# Shaping a minibinder against a Desulfoscipio nuclease domain

The target is a Phage-Barnase-EndoU-ColicinE5/D-RelE like nuclease 3 domain-containing protein from Desulfoscipio geothermicus, or possibly one domain of it.

Target sequence: MATSETISINGHSVDVLMEARRYPGTIFKWGYWKFSDEPDNCYRSLGDPYSGRGAAKQIRHDVERQVRQTLHNPTLFARKSLIGAIVQYEGSKYMVKALDSMYLVMAVDINNGSIKSLPVSKLHVALQEKLLK

Starting 94-residue binder: MTREELNRVIEEAIREMEELAERAEPEARRKARRLVREFRRLAEEDPVRNVEEMRRVARNLGYELVWAGVLDSFELQKFLTEAQPVFILIERAR

Here is the predicted structure of the unmutated complex.
Amino acid sequence: MATSETISINGHSVDVLMEARRYPGTIFKWGYWKFSDEPDNCYRSLGDPYSGRGAAKQIRHDVERQVRQTLHNPTLFARKSLIGAIVQYEGSKYMVKALDSMYLVMAVDINNGSIKSLPVSKLHVALQEKLLK
Amino acid sequence: MTREELNRVIEEAIREMEELAERAEPEARRKARRLVREFRRLAEEDPVRNVEEMRRVARNLGYELVWAGVLDSFELQKFLTEAQPVFILIERAR
């Protein structure tokens, strides 16, 4: 089961995608969010699934918290401006292809094509290469 | 949850992985099928003991499916996230 909605947080339009799946003895739910004006590769996952009563409400609360933190610290977390950037991580260069969570991006090693989820806090951004696009 | 129920959860996950693997072109499909077979072998041996290796194999499968053009980046994110309940249930069975 999947539901999609758009909500307003601090005057910003945010798309929230919730999914759920029933397993023996439990239902797991999980959520993703992006600002409505961002492309789909900017959905941030909330991470581990939620279970139990109130899971959907908890997902919404966590989306609000992450959105507020992102708005308050616009360069600390995963953000649209990273898409297409060349970054360095542990001595290798990657091109960022998508956001993964508030803290992580999905990126491709430009030399060998391997895909990794990289922590935003440890990236060194080569902004000049991004601007040539 | 019984071991029988857990085995059904794992089998359904494997079936879903097989469906994705079949979307790939022959060379990539062969690689994806090999990863699915490894996942199945680890699960048949002992899913509780092998849960970490199963996570790694599933991740590698997701990456192969992106290389093959079967999944885009958001679909990869969903594939990896949607697999987590299976591993959580395995860990609870220890």

The site is a patch of strands and loops where the target presents aromatic rings (Tyr23, Phe28, Trp30, Tyr32, Tyr43), other nonpolar side chains (Leu17, Met106, Ile115) and charges (Glu19, Arg21, Asp100). The binder lays helix 4 across it, flanked by helices 1 and 3.

All structures and binding effects here, however believable, are computed rather than measured. Each round makes replacements in the current lead, the best binder so far, and is judged against it.

## Round 1

Binder Gln77 to Lys alters a helix 4 residue that touches target Tyr32, Ser45 and Met106 and hydrogen-bonds to the Tyr43 backbone and to both backbone and side chain of Asp100. The variant ranks far worse. Lysine bonds to the target backbone at Tyr43 and Leu99 but forms no salt bridge with Asp100. In these surroundings, that seems a poor trade.

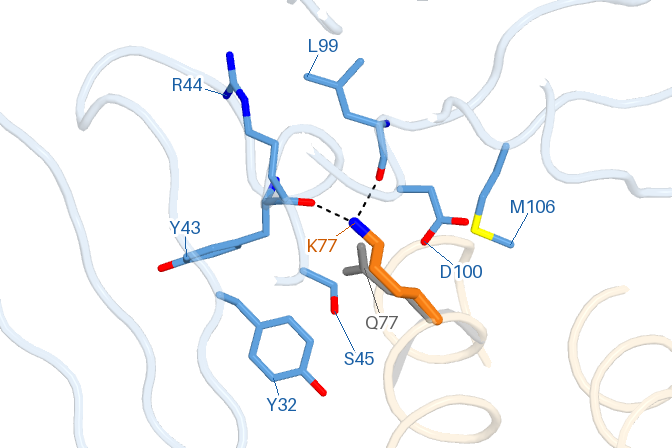
Gln77 to Lys, with the old side chain gray, the new one orange, and target residues including Tyr43, Leu99 and Asp100 blue. The close-ups each come from a single predicted structure, whose polar contacts are dashed; the description keeps to bonds found in a majority of the models.

## Round 2

On helix 1, Glu16 to Gln replaces a salt-bridge partner of target Arg21. Predicted affinity decreases. Glutamine still hydrogen-bonds to Arg21, but the lost charge attraction probably matters. Binder Gln77 also loses its bond to the target's Asp100 side chain.

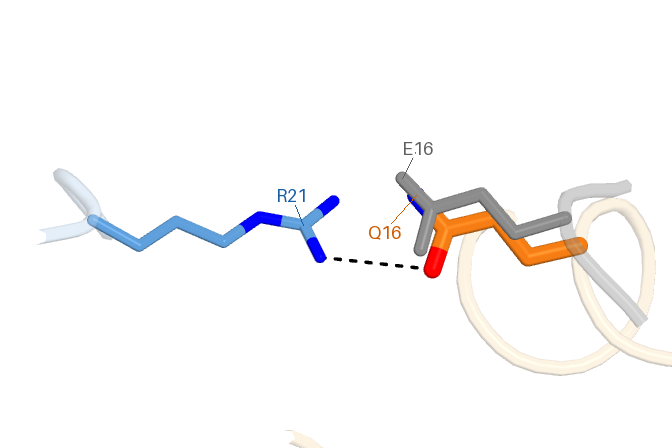
Glu16 to Gln beside target Arg21.

## Round 3

Phe74 to Glu changes a helix 4 ring resting on target Leu17, Tyr32 and Tyr43. Computed binding is about level, and the current lead stays. Glutamate instead touches target Asn41 and pairs with target Lys80, while binder Arg59 gains a salt bridge to target Asp100. New polar contacts may offset the lost packing.

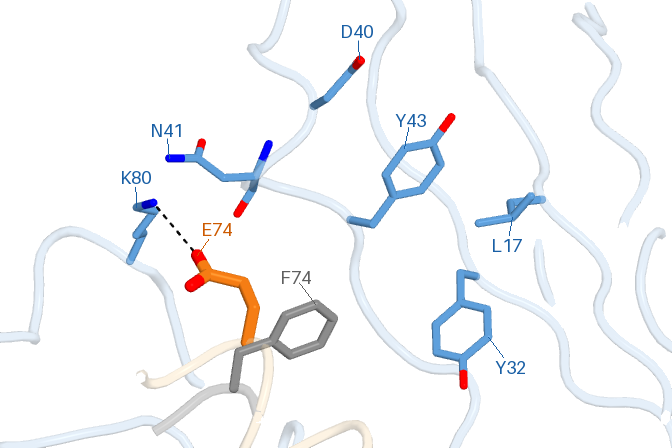
Phe74 to Glu with target Leu17, Tyr32, Asn41, Tyr43 and Lys80.

## Round 4

Helix 4 receives Phe74 to Leu, Gln77 to Lys and Lys78 to Arg. All three original residues touch target Tyr32, and Lys78 pairs with target Glu19. The result is inferior by the score. Leucine only grazes target Asp40 and Tyr43, lysine bonds as in round 1, and arginine keeps the salt bridge. Thinner packing on Tyr32 may contribute, though no single replacement can be blamed.

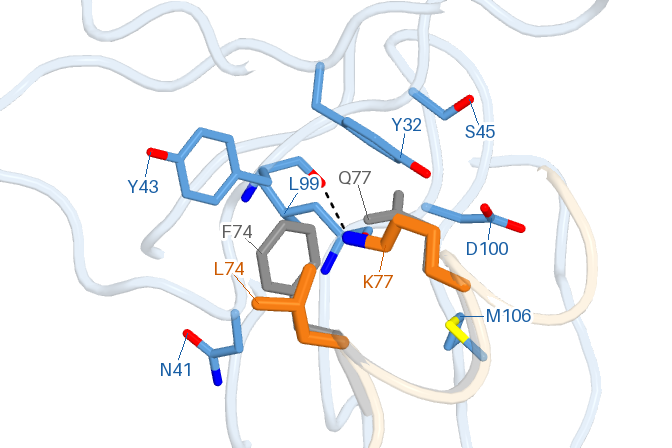
Gln77 to Lys and Phe74 to Leu near target Tyr32, Tyr43 and Asp100.

## Round 5

Glu16 to Gln joins Tyr63 to Leu on helix 3 and Leu89 to Phe on helix 4. On the target, the glutamate meets Arg21, the tyrosine Ile115, and the original leucine Tyr23 and Phe28. Computed binding goes down sharply. Positions 63 and 89 keep their partners, but Gln16 hardly reaches Arg21, and binder Glu12 loses its bridge there too. Leaving that charge unpaired could be part of the cost.

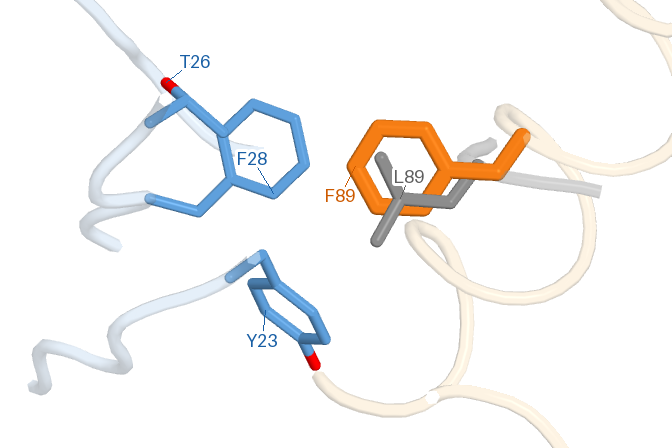
Leu89 to Phe with target Tyr23, Thr26 and Phe28.

## Round 6

Glu82 to Tyr replaces a helix 4 acid lying on target Trp30, near the like charge of target Glu19. The variant is expected to be a much weaker binder. Tyrosine keeps Trp30 and hydrogen-bonds to Glu19, so local contacts do not explain this. Distant losses might: binder Glu12 gives up its bridge to target Arg21, and binder Gln77 a bond to target Asp100.

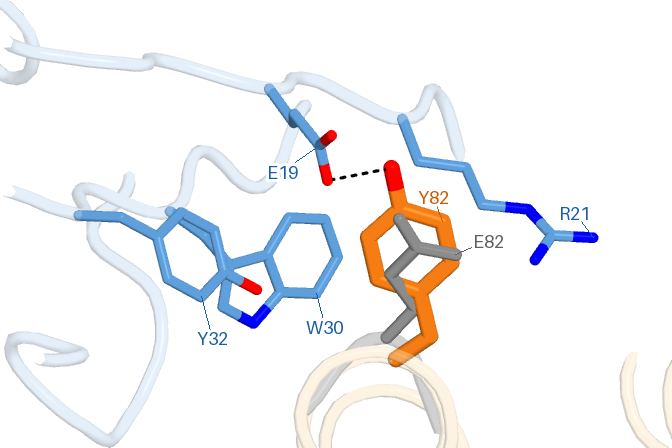
Glu82 to Tyr among target Glu19, Arg21, Trp30 and Tyr32.

## Round 7

Val9 to Tyr, Tyr63 to Phe and Leu76 to Phe span helices 1, 3 and 4. The valine touches target Tyr23 and Pro24, and the others touch target Ile115 and Met106, respectively. This design ranks far worse. No reliable binding pose emerges, so crowding by the added rings is only a guess.

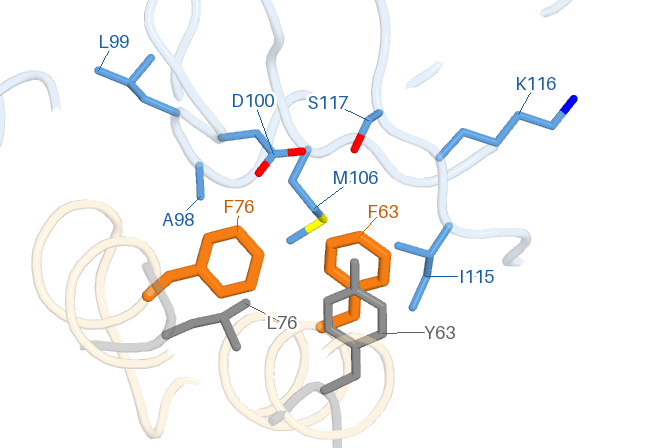
Tyr63 to Phe and Leu76 to Phe near target Met106 and Ile115.

## Round 8

Glu5 to Asp and Val9 to Tyr alter helix 1 contacts with target Pro24, while Phe74 to Lys alters the contact with target Leu17, Tyr32 and Tyr43. Predicted affinity decreases steeply. Again the binder cannot be placed with confidence. Tyrosine at position 9, shared with round 7, is a suspect, but it is not tested alone.

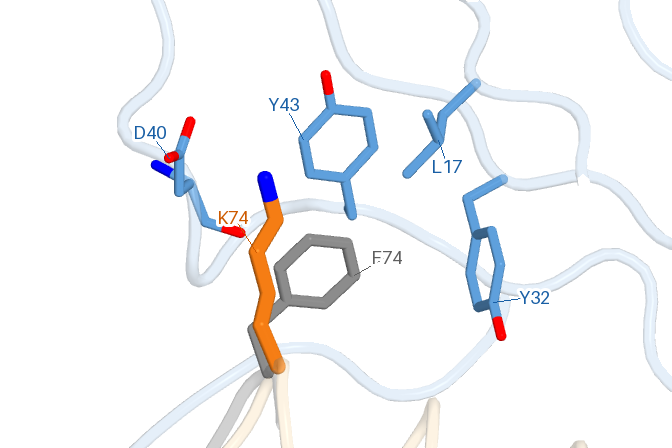
Phe74 to Lys, laid onto the current lead's pose, near target Leu17, Tyr32 and Tyr43.

## Round 9

Lys78 to Arg now comes alone, at a residue that pairs with target Glu19 and leans on target Tyr32. The design ranks better and becomes the current lead. Its partners are unchanged, so the reason is uncertain. Arginine's flat, charged guanidinium group may fit an acid beside an aromatic ring better than lysine's amine does.

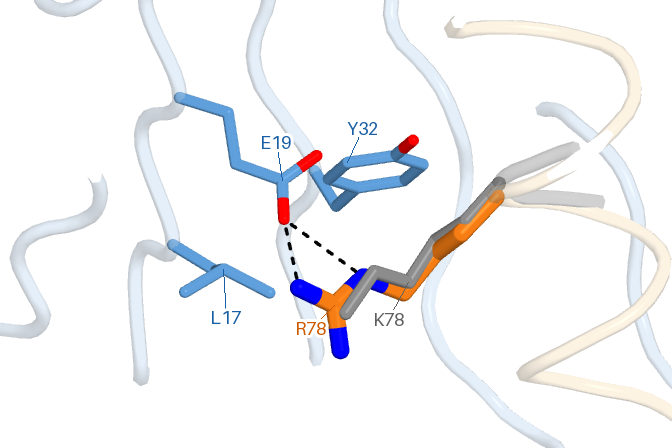
Lys78 to Arg with target Leu17, Glu19 and Tyr32.

## Round 10

Val9 to Trp enlarges the helix 1 residue facing target Tyr23 and Pro24. By the score it is far inferior. No trustworthy pose appears, as with both designs carrying tyrosine here, which suggests that this spot lacks room for a large ring.

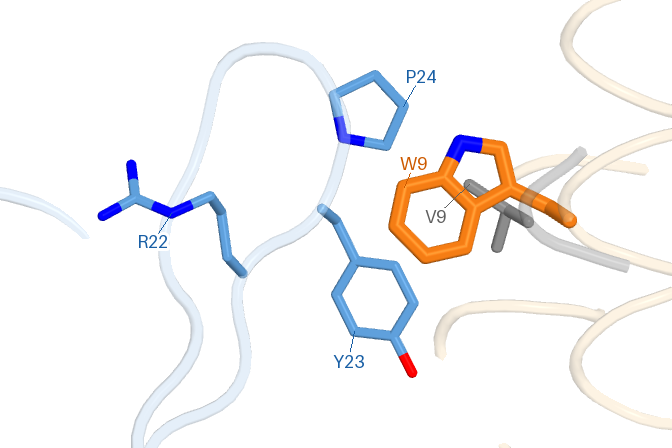
Val9 to Trp beside target Arg22, Tyr23 and Pro24.

## Round 11

Leu76 to Lys changes a helix 4 contact with target Met106. Computed binding goes down a long way. Lysine still touches Met106, so the likely cost is holding a charge against a nonpolar surface without a counter-charge.

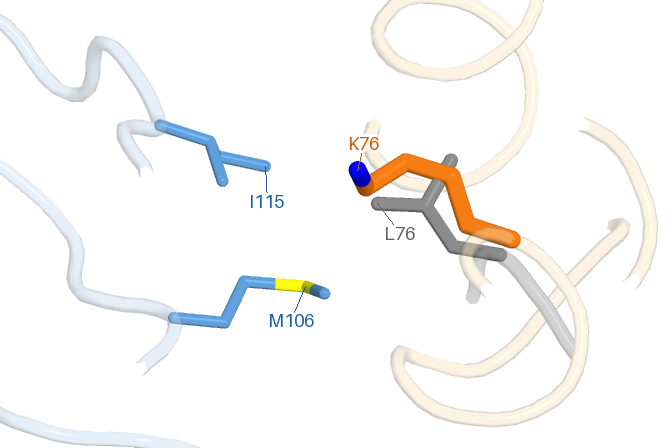
Leu76 to Lys near target Met106 and Ile115.

## Round 12

Late in helix 4, Ile88 to Phe replaces a side chain resting on target Phe28 and Pro49. A weaker binder is expected. The ring keeps only Pro49, and binder Leu89 also loses Phe28, suggesting that the extra bulk shifts this end of the helix.

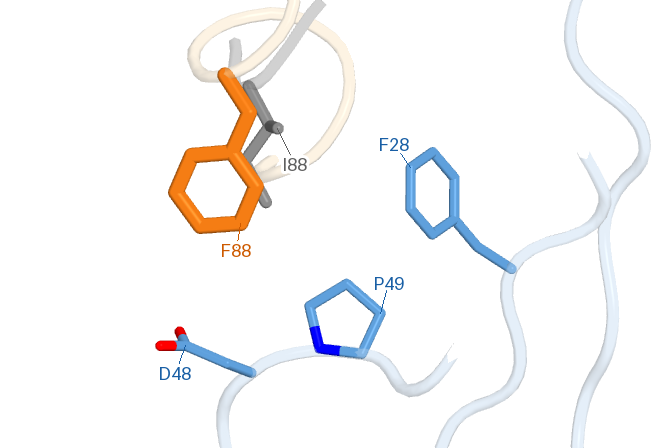
Ile88 to Phe with target Phe28, Asp48 and Pro49.

## Round 13

Pro85 to Gly removes a helix 4 side chain touching target Tyr23, Phe28, Trp30 and Pro49. Predicted affinity increases, and Gly85 joins Arg78 in the current lead. Glycine makes little contact, but binder Thr81 trades packing for hydrogen bonds with target Trp30 and Tyr32. Proline distorts helices, so its removal may let this one settle more favorably.

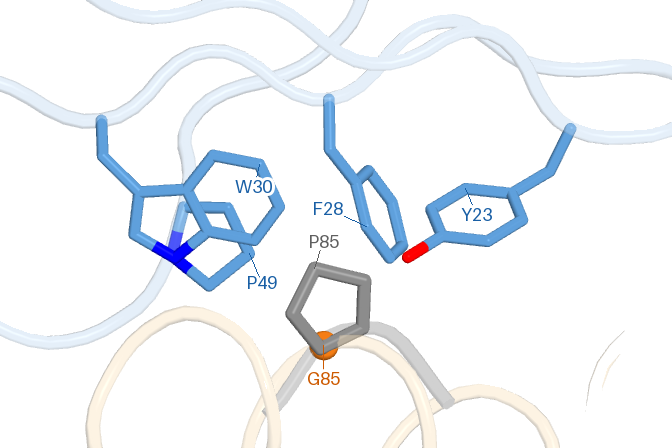
Pro85 to Gly among target Tyr23, Phe28, Trp30 and Pro49.

## Round 14

Phe74 to Arg, Arg78 to Lys and Leu89 to Phe come together. The first two positions share target Tyr32, and the third touches target Tyr23 and Phe28. The combination ranks worse. On the target, the new arginine keeps Tyr43 but loses Leu17 and Tyr32, lysine retains the Glu19 bridge, and phenylalanine exchanges Phe28 for Pro24. Reversing round 9 probably contributes, as may the lost packing.

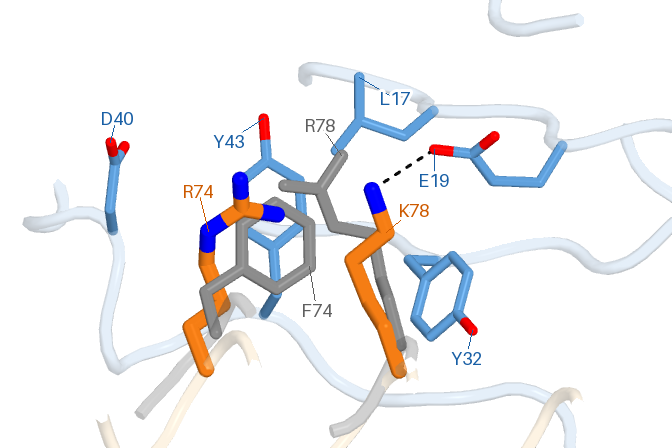
Phe74 to Arg and Arg78 to Lys near target Leu17, Glu19, Tyr32 and Tyr43.

## Round 15

The replacements are Val66 to Leu, Gln77 to Lys and Thr81 to Asn. The valine, on helix 3, touches target Ile115, the glutamine bonds to the target backbone at Tyr43 and Asp100, and the threonine bonds to target Trp30 and Tyr32. This design is superior by the score, so all three enter the current lead.

Leu66 now meets target Met106, and Lys77 bonds to the target backbone at Tyr43 and Leu99. Asn81 keeps threonine's bonds, lies against Trp30 and adds a bond to target Ser45. Unlike in rounds 1 and 4, the lysine retains contact with target Tyr32 and Ser45. Its changed neighbors may accommodate it, or the other replacements may outweigh its cost.

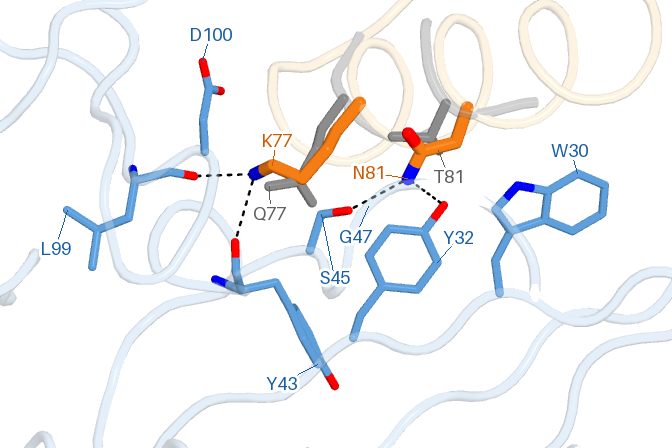
Gln77 to Lys and Thr81 to Asn with target Trp30, Tyr32, Tyr43, Ser45 and Leu99.

## Round 16

Tyr63 to Leu, Lys77 to Gln and Gln84 to Phe alter, respectively, a contact with target Ile115, the backbone bonds just described, and a faint helix 4 contact with target Asp48. Predicted affinity decreases greatly. Positions 63 and 84 keep similar contacts, glutamine bonds to target Asp100 instead of Tyr43 and Leu99, and binder Leu66 loses target Met106. These shifts may matter, but the replacements cannot be separated.

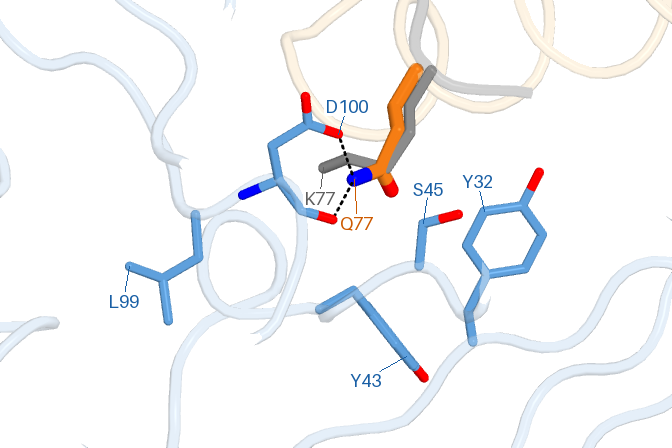
Lys77 to Gln near target Tyr43, Leu99 and Asp100.

## Round 17

Glu12 to Gln, Lys77 to Glu and Arg78 to Met change three charges. The original residues respectively brush target Arg21, lie against target Asp100 and pair with target Glu19. The variant ranks far worse. Gln12 has no steady partner, Glu77 puts negative charge beside Asp100, and Met78 keeps target Tyr32 but loses the salt bridge. Poorer charge matching is a likely cause.

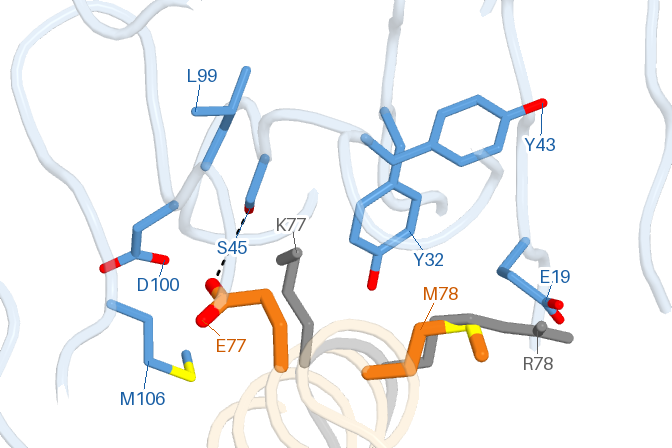
Lys77 to Glu and Arg78 to Met with target Glu19, Tyr32 and Asp100.

## What this target wants

The best design is that of round 15, which ranks far better than the start and carries Leu66, Lys77, Arg78, Asn81 and Gly85.

Final sequence: MTREELNRVIEEAIREMEELAERAEPEARRKARRLVREFRRLAEEDPVRNVEEMRRVARNLGYELLWAGVLDSFELKRFLNEAQGVFILIERAR

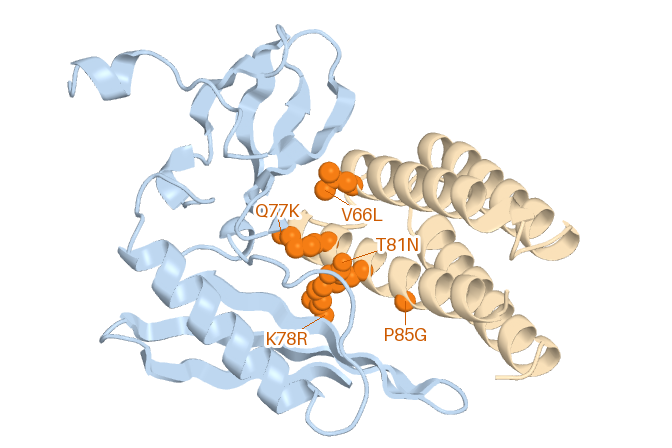
The final complex, with the target pale blue, the binder pale orange and side chains that differ from the start as orange spheres.

The predictions favor a polar center on helix 4, with arginine at 78 facing target Glu19 and Tyr32, and glycine over proline at 85. Binder Lys77 and Asn81 supply hydrogen bonds, but are supported only as a set with Leu66, since lysine alone fares badly in the starting design.

Around that center, the predictions favor keeping aliphatic side chains: binder Val9 by target Tyr23, binder Ile88 and Leu89 on target Phe28, and leucine at 76. Binder Tyr63 and Trp67 cover target Ile115, while acids at 16 and 82 pair with target Arg21. Position 74 accepts phenylalanine or, in the starting design, glutamate.

They disfavor large rings at 9 and 88, tyrosine at 82, lysine at 76 and loss of the charge at 16. An acid at 77 combined with a neutral side chain at 78 also looks ill suited to the target's Asp100 and Glu19.